# Design review: a minibinder for a Fido domain-containing protein

The starting design is an 88-residue minibinder that rests two helices and the acidic loop between them against a Fido domain-containing protein from Pseudonocardiaceae. All structures and binding effects described here are computed, and none has been measured.

Target sequence: MADWRYLTSAELIELSRPHGAGPVIKPEGLESAVAAPARTFGGDELYPDVADKAAALAYGVVKVHHPFMDGNKRTAAIGMLTFCYVNGFVPMITQSELVALIVLAARGDADQAAMAGFVRDRLS

Starting binder sequence: DLREILKKFSKAFAPVLPVLDDDDDDVSDLQLALLRAALSGNFYFYFDDNGNPVITFTDDDGRTFVYSSGDEDAGDYFFFFRVDPVPR

Structure prediction before any mutation:
Amino acid sequence: MADWRYLTSAELIELSRPHGAGPVIKPEGLESAVAAPARTFGGDELYPDVADKAAALAYGVVKVHHPFMDGNKRTAAIGMLTFCYVNGFVPMITQSELVALIVLAARGDADQAAMAGFVRDRLS
Amino acid sequence: DLREILKKFSKAFAPVLPVLDDDDDDVSDLQLALLRAALSGNFYFYFDDNGNPVITFTDDDGRTFVYSSGDEDAGDYFFFFRVDPVPR
């Protein structure tokens, strides 16, 4: 079994606080977003690789649950990058690419699968 | 250590993290084209022979746009930040 490093709600709050994110206004939504990367269906992981997992976390924060009063985009961006890095993958994403990916995801113009594909293509 | 990772990404993305706020979902068609071009790798920033900043990008339809420092249509979403990958 792969030993994935998942981020907790407390860790995500801590990662986002220096960038003005918060307060948490939907705590159950935050818990759902941080749990999403580990979700299974029928005993199989719904998000089996690091890119799928990072996208599930980021999309959960920025689009699905929106758990912070402010800073959901910033939290999704930092959470996504951090998730990859703590699991041994270096995201080779430029500043412009990161902005575009998160904004388009927040608008619904890029879905979660598209986000995962973009991340996967840029892992080192 | 999570704190060291946070410092790394905060430093690398400091110029753009403030731009990622919850109020920027209302983007113009030009801003949307710029965002899509950035994802496709068709977004380039350089200085011309006179030292003026120039942005070029190509949209999903293959149309190429060139903007200089005097063009106001480019708006608040031109990101003149790093052209290099995030430092390791």
């Amino acid at each position: 079994m792969a030993d994935w490093r998942y981020l907790t709600s407390a860790e995500l709050i801590e990662l986002s606080r220096p960038h003005g994110a918060g307060p948490v206004i939907k705590p159950e939504g935050l818990e759902s977003a941080v749990a999403a990367p580990a979700r299974t269906f029928g005993g199989d992981e719904l998000y089996p690789d690091v890119a799928d997992k990072a996208a599930a976390l980021a999309y959960g924060v920025v689009k699905v649950h929106h758990p912070f009063m402010d800073g959901n985009k910033r939290t999704a961006a930092i959470g996504m990058l951090t998730f990859c890095y703590v699991n041994g993958f270096v995201p080779m994403i430029t500043q412009s690419e990161l902005v575009a990916l998160i904004v388009l995801a927040a608008r619904g113009d890029a879905d979660q699968a598209a986000m995962a594909g973009f991340v996967r293509d840029r892992l080192s | 250590d999570l704190r060291e990772i946070l410092k790394k990404f905060s430093k690398a993305f400091a110029p753009v993290l403030p731009v990622l706020d919850d109020d920027d979902d209302d983007v113009s068609d030009l801003q949307l084209a710029l965002l899509r071009a950035a994802l496709s790798g068709n977004f380039y920033f350089y200085f011309d022979d006179n030292g003026n900043p120039v942005i070029t990008f190509t949209d999903d339809d293959g149309r190429t746009f060139v903007y200089s420092s005097g063009d106001e249509d480019a708006g608040d979403y031109f990101f003149f930040f790093r052209v290099d990958p995030v430092p390791r």

On the binder's first helix, Ile5, Phe9 and Phe13 cover a largely nonpolar target patch that includes Leu81, Thr82, Tyr85 and Leu98. Loop residues Asp24 and Asp25 form salt bridges with target Lys73. On the second helix, Leu35 and Leu39 lie along the target's stretch from Val99 to Leu104.

Every replacement is in the binder. Each mutant is made from and compared with the template, the best design up to that point.

## Leu39 to Gln, Pro85 to Gly

This mutant is disfavored by the calculation and cannot be placed reliably on the target. Leu39 normally contacts target Ala100, Leu101, Leu104 and Phe118, a greasy site that probably suits a polar amide poorly. Pro85 has no lasting target contact, but glycine could loosen its loop.

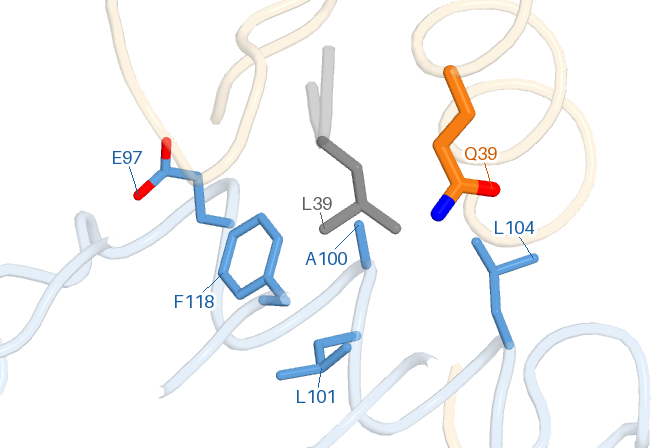
Leu39 to Gln is laid onto the template's pose near target Leu101, Leu104 and Phe118, with the old side chain gray, the new one orange and target residues blue. These views use one predicted model apiece and draw its polar contacts as dashes; the text follows the consensus of the predictions, so the two can differ.

## Pro18 to Ala, Arg88 to Asn

Computed binding goes down, with no dependable bound structure. In the template, Pro18 only grazes target Arg74 and Arg88 makes no stable contact, so the contacts do not explain the loss.

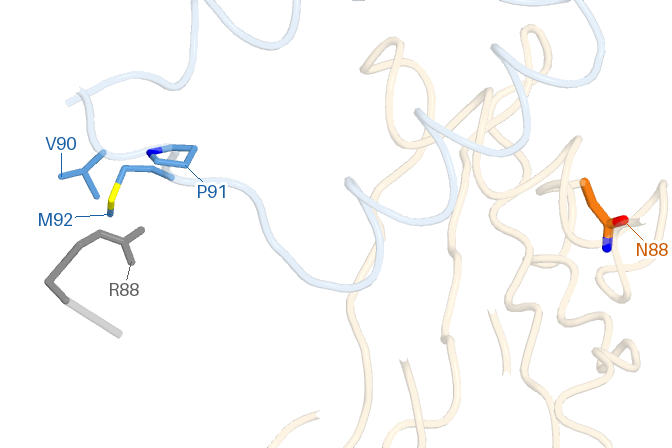
Arg88 to Asn is overlaid on the template's pose beside target Val90, Pro91 and Met92.

## Leu2 to Ile, Phe13 to Gln, Arg88 to Asn

The calculation disfavors these replacements and leaves the binder's position uncertain. Leu2 sits against target Glu11, and Phe13 against target Leu81, Gln95 and Leu98. Trading that aromatic ring for an amide is a plausible cost, though it is not tested alone.

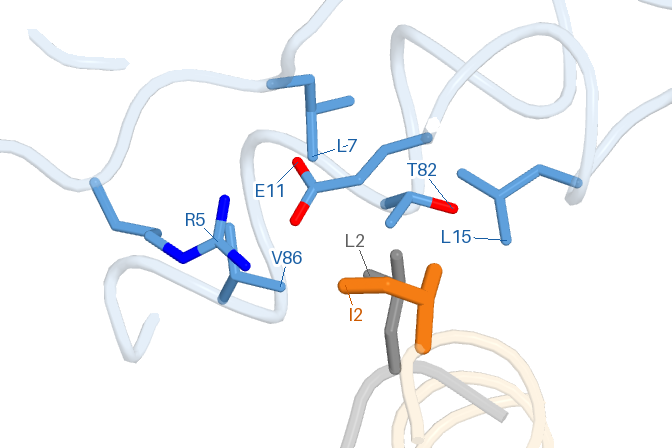
Leu2 to Ile is shown with target Leu7, Glu11 and Leu15.

## Pro15 to His, Asp23 to Gln

With this pair, computed binding falls and no trustworthy pose emerges. Pro15 rests on target Gln95, while Asp23 just brushes target Lys73. Either the bulkier ring or the lost negative charge could matter.

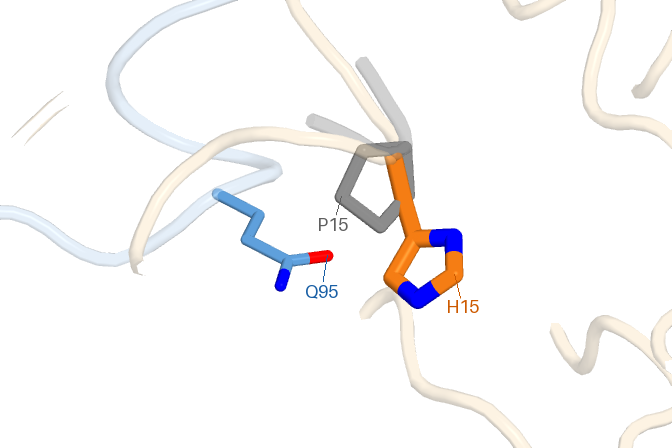
Pro15 to His is shown beside target Gln95.

## Leu17 to Ile, Leu35 to Ala, Phe79 to Asp

The mutant is disfavored by the calculation, and its docking is unresolved. Leu17 contacts target His19 and Ile78, and Leu35 covers target Val99, Ala100, Val103 and Leu104, which alanine is probably too short to span. Phe79 has no steady target partner, but a charge there might disturb the binder's third helix.

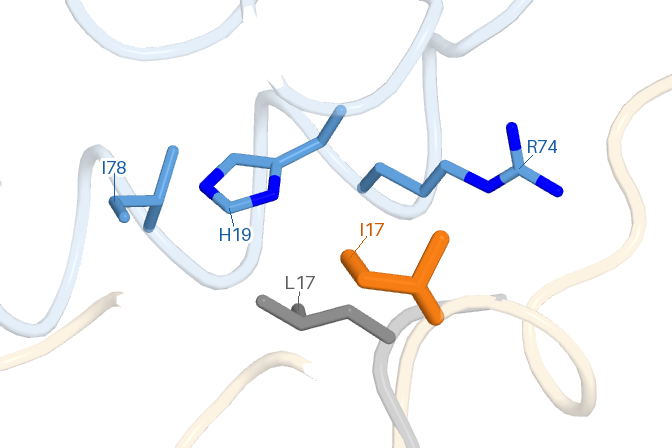
Leu17 to Ile is shown near target His19, Arg74 and Ile78.

## Pro15 to Asp, Ala38 to Ile

Computed binding goes up sharply, and this mutant becomes the template. Ala38 reaches only target Ser96, whereas isoleucine extends to Glu97 and Ala100, plausibly filling spare room along that helix. Asp15 touches target Gln95 more lightly than proline does. Binder Tyr77, Phe80 and Asp84 also gain contacts around target Ser96 and Val99, so the benefit cannot be assigned to one change.

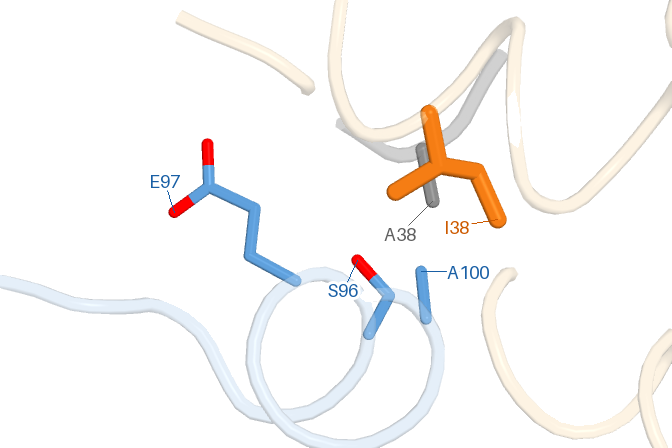
Ala38 to Ile is shown against target Ser96, Glu97 and Ala100.

## Leu32 to Val, Arg82 to Gly

The calculation strongly favors this pair, and both replacements enter the template. Leu32 skims target Leu104, Arg107 and Asp109, while the shorter valine settles against Arg107. Position 82 has no steady target contact before or after.

Elsewhere, binder Asp15 now hydrogen-bonds to target Gln95 and binder Phe13 reaches target Ile93, while the contacts just gained by Tyr77, Phe80 and Asp84 disappear. A reseating of the binder may account for the gain.

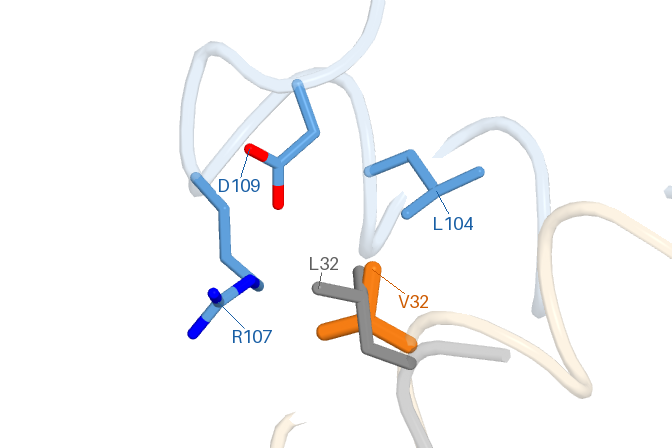
Leu32 to Val is shown with target Leu104, Arg107 and Asp109.

## Arg3 to Lys, Leu6 to Val, Pro85 to Glu

Computed binding rises, and all three replacements are carried forward. Lys3 makes a faint new contact with target Glu14. Val6 keeps leucine's contact with target Leu15 and exchanges target Pro18 for Ile78.

Unlike proline, Glu85 engages the target, hydrogen-bonding to Thr94 and to both the side chain and backbone of Ser96. A carboxylate suits these hydroxyl and amide groups and may contribute much of the gain. Binder Asp84 also bonds to target Gln95, while binder Asp25 loses its salt bridge to target Lys73.

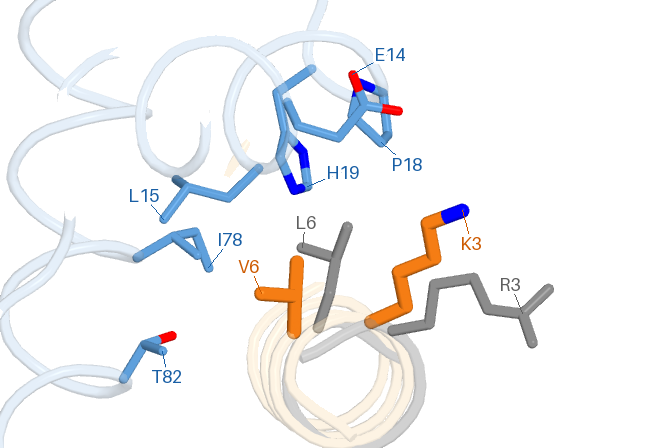
Leu6 to Val and Arg3 to Lys are shown with target Glu14, Leu15, Pro18 and Ile78.

## Asp21 to Ala, Phe80 to Ile

This combination is disfavored by the calculation. Ala21 lacks the backbone hydrogen bond that Asp21 makes with target Lys73, although binder Asp22 picks one up. Ile80 retains phenylalanine's contact with target Val99 and adds a backbone bond to target Ser96. Binder Asp15, however, lets go of target Gln95, which may outweigh that addition.

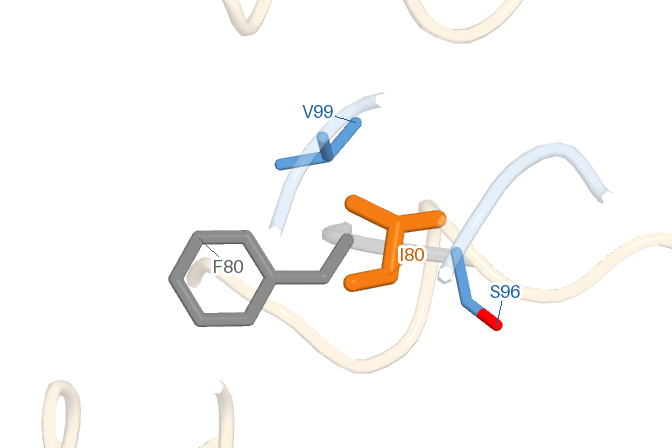
Phe80 to Ile is shown beside target Ser96 and Val99.

## Leu35 to Ala, Phe80 to Ile

Here computed binding drops steeply. Ala35 still meets target Ala100 and Leu104 but falls short of Val103. Ile80 loses target Val99, and binder Asp15 again leaves target Gln95. Binder Val27 takes up contact with Val103, apparently without making up for the thinner nonpolar coverage.

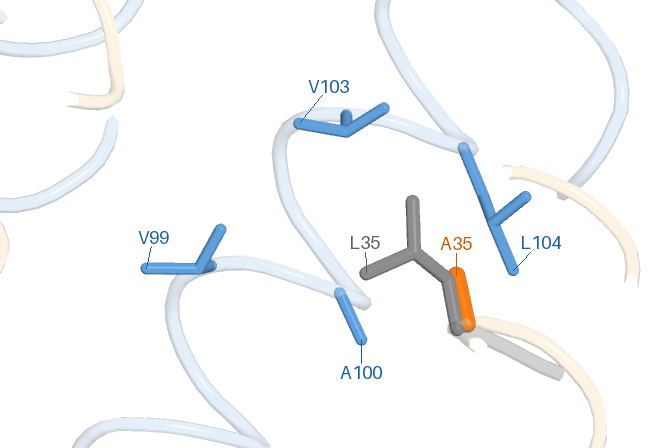
Leu35 to Ala is shown facing target Val99, Ala100, Val103 and Leu104.

## Asp21 to Ala, Asp23 to Ala

The double alanine mutant is heavily disfavored by the calculation. Position 21 gives up its backbone bond to target Lys73 and only grazes target Arg74, while position 23 remains marginal. Less negative charge beside these basic residues probably weakens the attraction. Farther off, binder Asp15 and Glu85 lose hydrogen bonds to target Gln95 and Thr94, respectively.

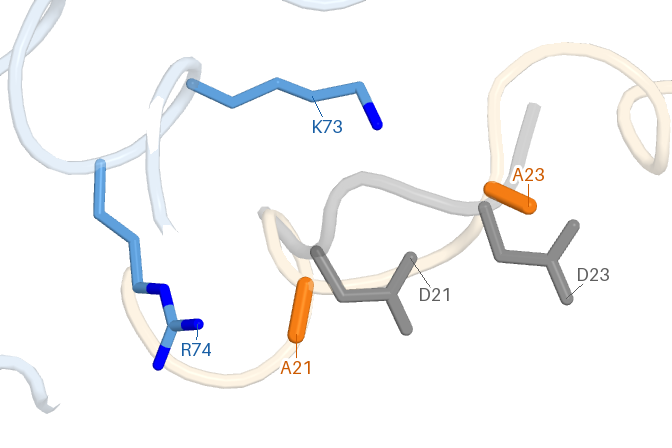
Asp21 to Ala and Asp23 to Ala are shown near target Lys73 and Arg74.

## Ala12 to Ser, Phe79 to Asp

Computed binding goes down substantially. Serine, like alanine, only skims target Gln95, and position 79 stays without a steady contact, so local contacts explain little. Binder Asp15 and Asp84 both lose hydrogen bonds to Gln95, perhaps because the replacements alter the binder's own packing.

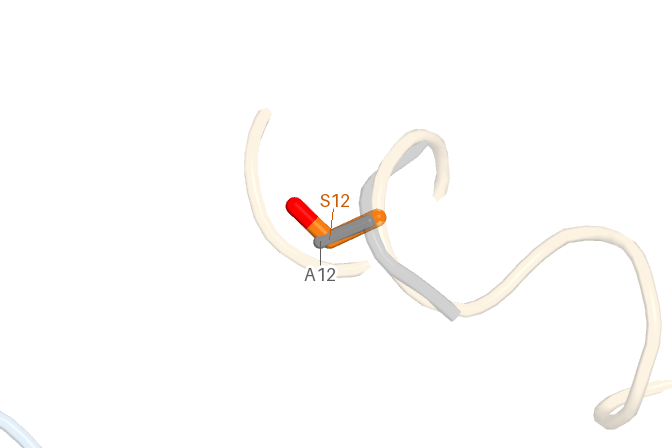
Ala12 to Ser is shown with no target residue near enough to draw.

## Leu17 to Ile, Val19 to Arg, Asp23 to Ala

The calculation disfavors this mutant by a wide margin. Position 17 shifts from target Ile78 to His19, and Arg19 loses valine's slight touch on target Val99. Ala23 only brushes target Lys73 and Val103. Binder Val6 and Phe9 lose target Ile78 and Pro91, respectively, suggesting a displaced first helix. The binder also becomes less negative near a basic target patch, which may add to the cost.

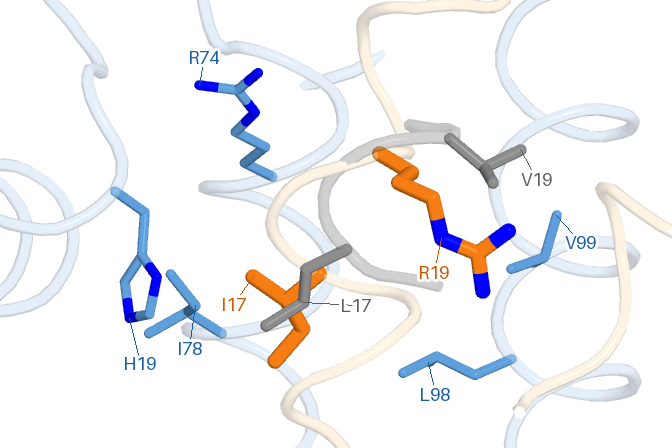
Leu17 to Ile and Val19 to Arg are shown with target His19, Arg74, Ile78 and Val99.

## Val16 to Ala, Leu35 to Ala, Phe80 to Ile

A large fall in computed binding follows these replacements. Ala16 gains a backbone bond to target Gln95 but no longer reaches target Val99, and Ile80 also leaves Val99, for Ser96. Ala35 again misses target Val103. A new salt bridge from binder Asp29 to target Arg107 does not appear to offset the lost hydrophobic contact.

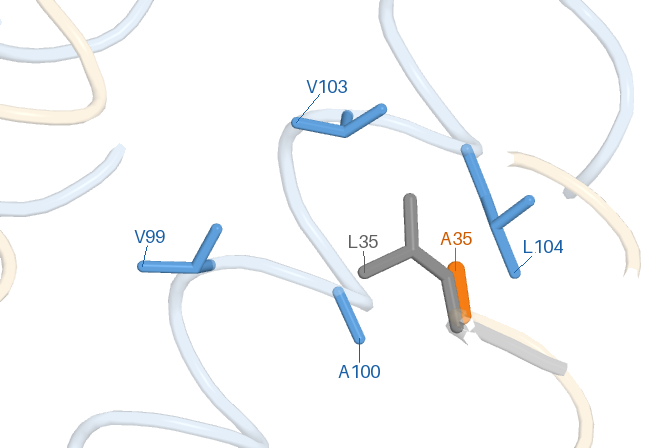
Leu35 to Ala is shown beside target Val99, Ala100, Val103 and Leu104.

## Leu2 to Met, Leu39 to Ala, Glu85 to Asn

This mutant is strongly disfavored by the calculation, which finds no reliable placement for it. All three positions hold template contacts: Leu2 with target Leu7 and Glu11, Leu39 with the site around target Leu101 and Phe118, and Glu85 with target Thr94 and Ser96. Together with the glutamine mutant, this suggests that position 39 needs nonpolar bulk, though neither isolates it.

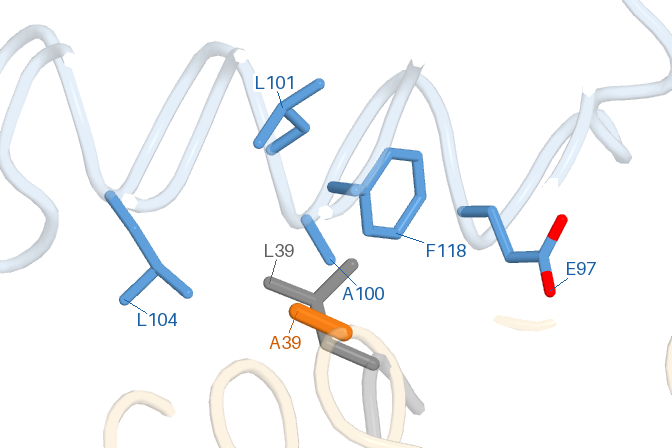
Leu39 to Ala is shown with target Ala100, Leu101, Leu104 and Phe118.

## Ile5 to His, Phe9 to Leu, Phe13 to Tyr

Computed binding is much lower for this mutant. His5 keeps isoleucine's neighbors and adds a hydrogen bond to target Thr82, while Tyr13 bonds to the backbone of target Ile93. Leu9 retains only target Leu81, giving up Thr82, Tyr85 and Pro91. The new polar bonds seem a poor exchange for phenylalanine's broad coverage.

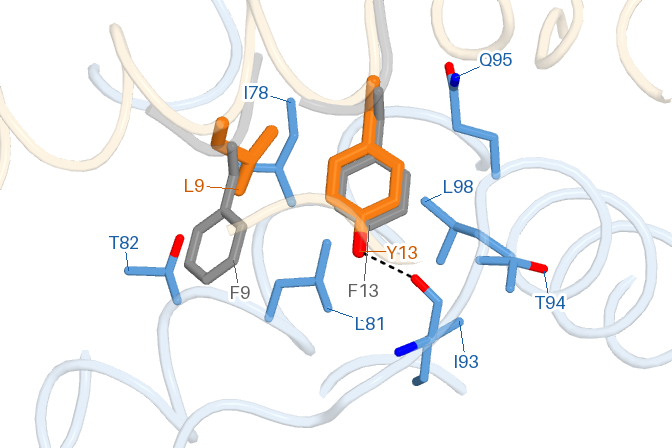
Phe13 to Tyr and Phe9 to Leu are shown with target Leu81, Thr82, Ile93 and Leu98.

## Ala12 to Ser, Leu35 to Ala

The calculation weighs heavily against this pair. Ser12 turns a faint touch on target Gln95 into a backbone hydrogen bond, while Ala35 once more loses target Val103. No other contact is seen to disappear, which points toward the shortened side chain, although Ala12 to Ser also appears in another disfavored mutant.

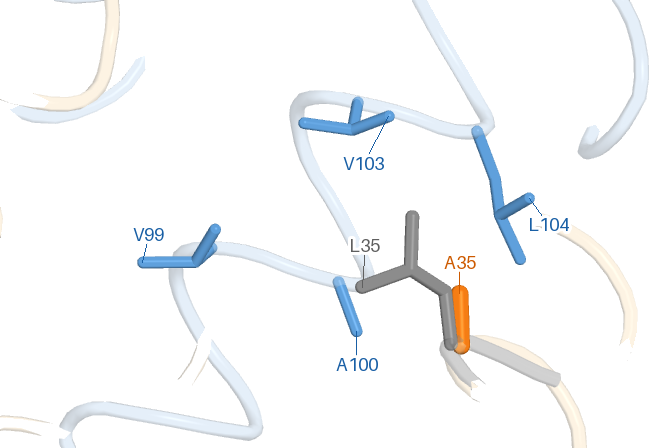
Leu35 to Ala is shown against target Val99, Ala100, Val103 and Leu104.

## Phe9 to Met, Phe13 to Thr, Arg36 to Lys

Computed binding goes down. Flexible Met9 retains most of phenylalanine's neighbors and adds target Leu15 and Ile78, but loses Pro91. Thr13 merely grazes target His19, Ile78 and Leu81, leaving Ile93, Gln95 and Leu98. Lys36 contacts target Leu104 and Asp109 without arginine's salt bridge to the latter. Both the smaller residue at 13 and the missing ion pair are plausible costs.

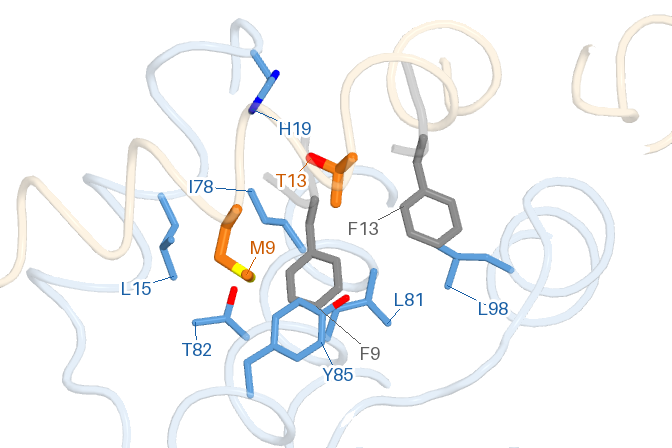
Phe9 to Met and Phe13 to Thr are shown with target Ile78, Leu81, Tyr85 and Leu98.

## The resulting design and what the target wants

The best design is the template formed by Arg3 to Lys, Leu6 to Val and Pro85 to Glu, which also carries Asp15, Val32, Ile38 and Gly82. Its computed binding is far above that of the start, and its interface is predicted with confidence.

Final binder sequence: DLKEIVKKFSKAFADVLPVLDDDDDDVSDLQVALLRAILSGNFYFYFDDNGNPVITFTDDDGRTFVYSSGDEDAGDYFFFFGVDEVPR

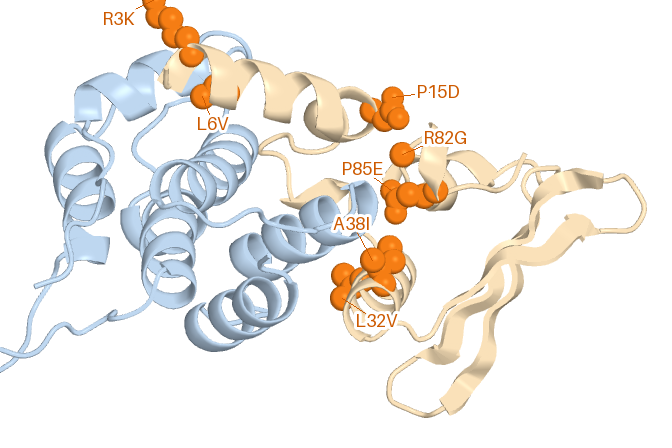
The whole final complex is shown with the target pale blue, the binder pale orange and side chains that differ from the start as orange spheres.

Because replacements come in groups, preferences at single positions are inferences. The predictions favor substantial nonpolar side chains on two target surfaces. Binder Phe9 and Phe13 cover the patch around target Leu81, Tyr85 and Leu98, with Ile5 and Val6 alongside. Binder Val16, Leu35, Ile38, Leu39 and Phe80 cover the target helix from Ser96 to Leu104, with Val32 against target Arg107.

Around these surfaces, the predictions favor acidic binder residues: Asp15, Asp84 and Glu85 hydrogen-bonding to the target segment from Thr94 to Ser96, and the loop from Asp21 to Asp24 beside target Lys73. Binder Arg36 supplies the opposite charge for target Asp109.

The computed results argue against shrinking binder positions 9, 13, 35 and 39 or making them polar, removing the loop's negative charge, and placing aspartate at position 79. Extra hydrogen bonds do not rescue the mutants that give up nonpolar coverage.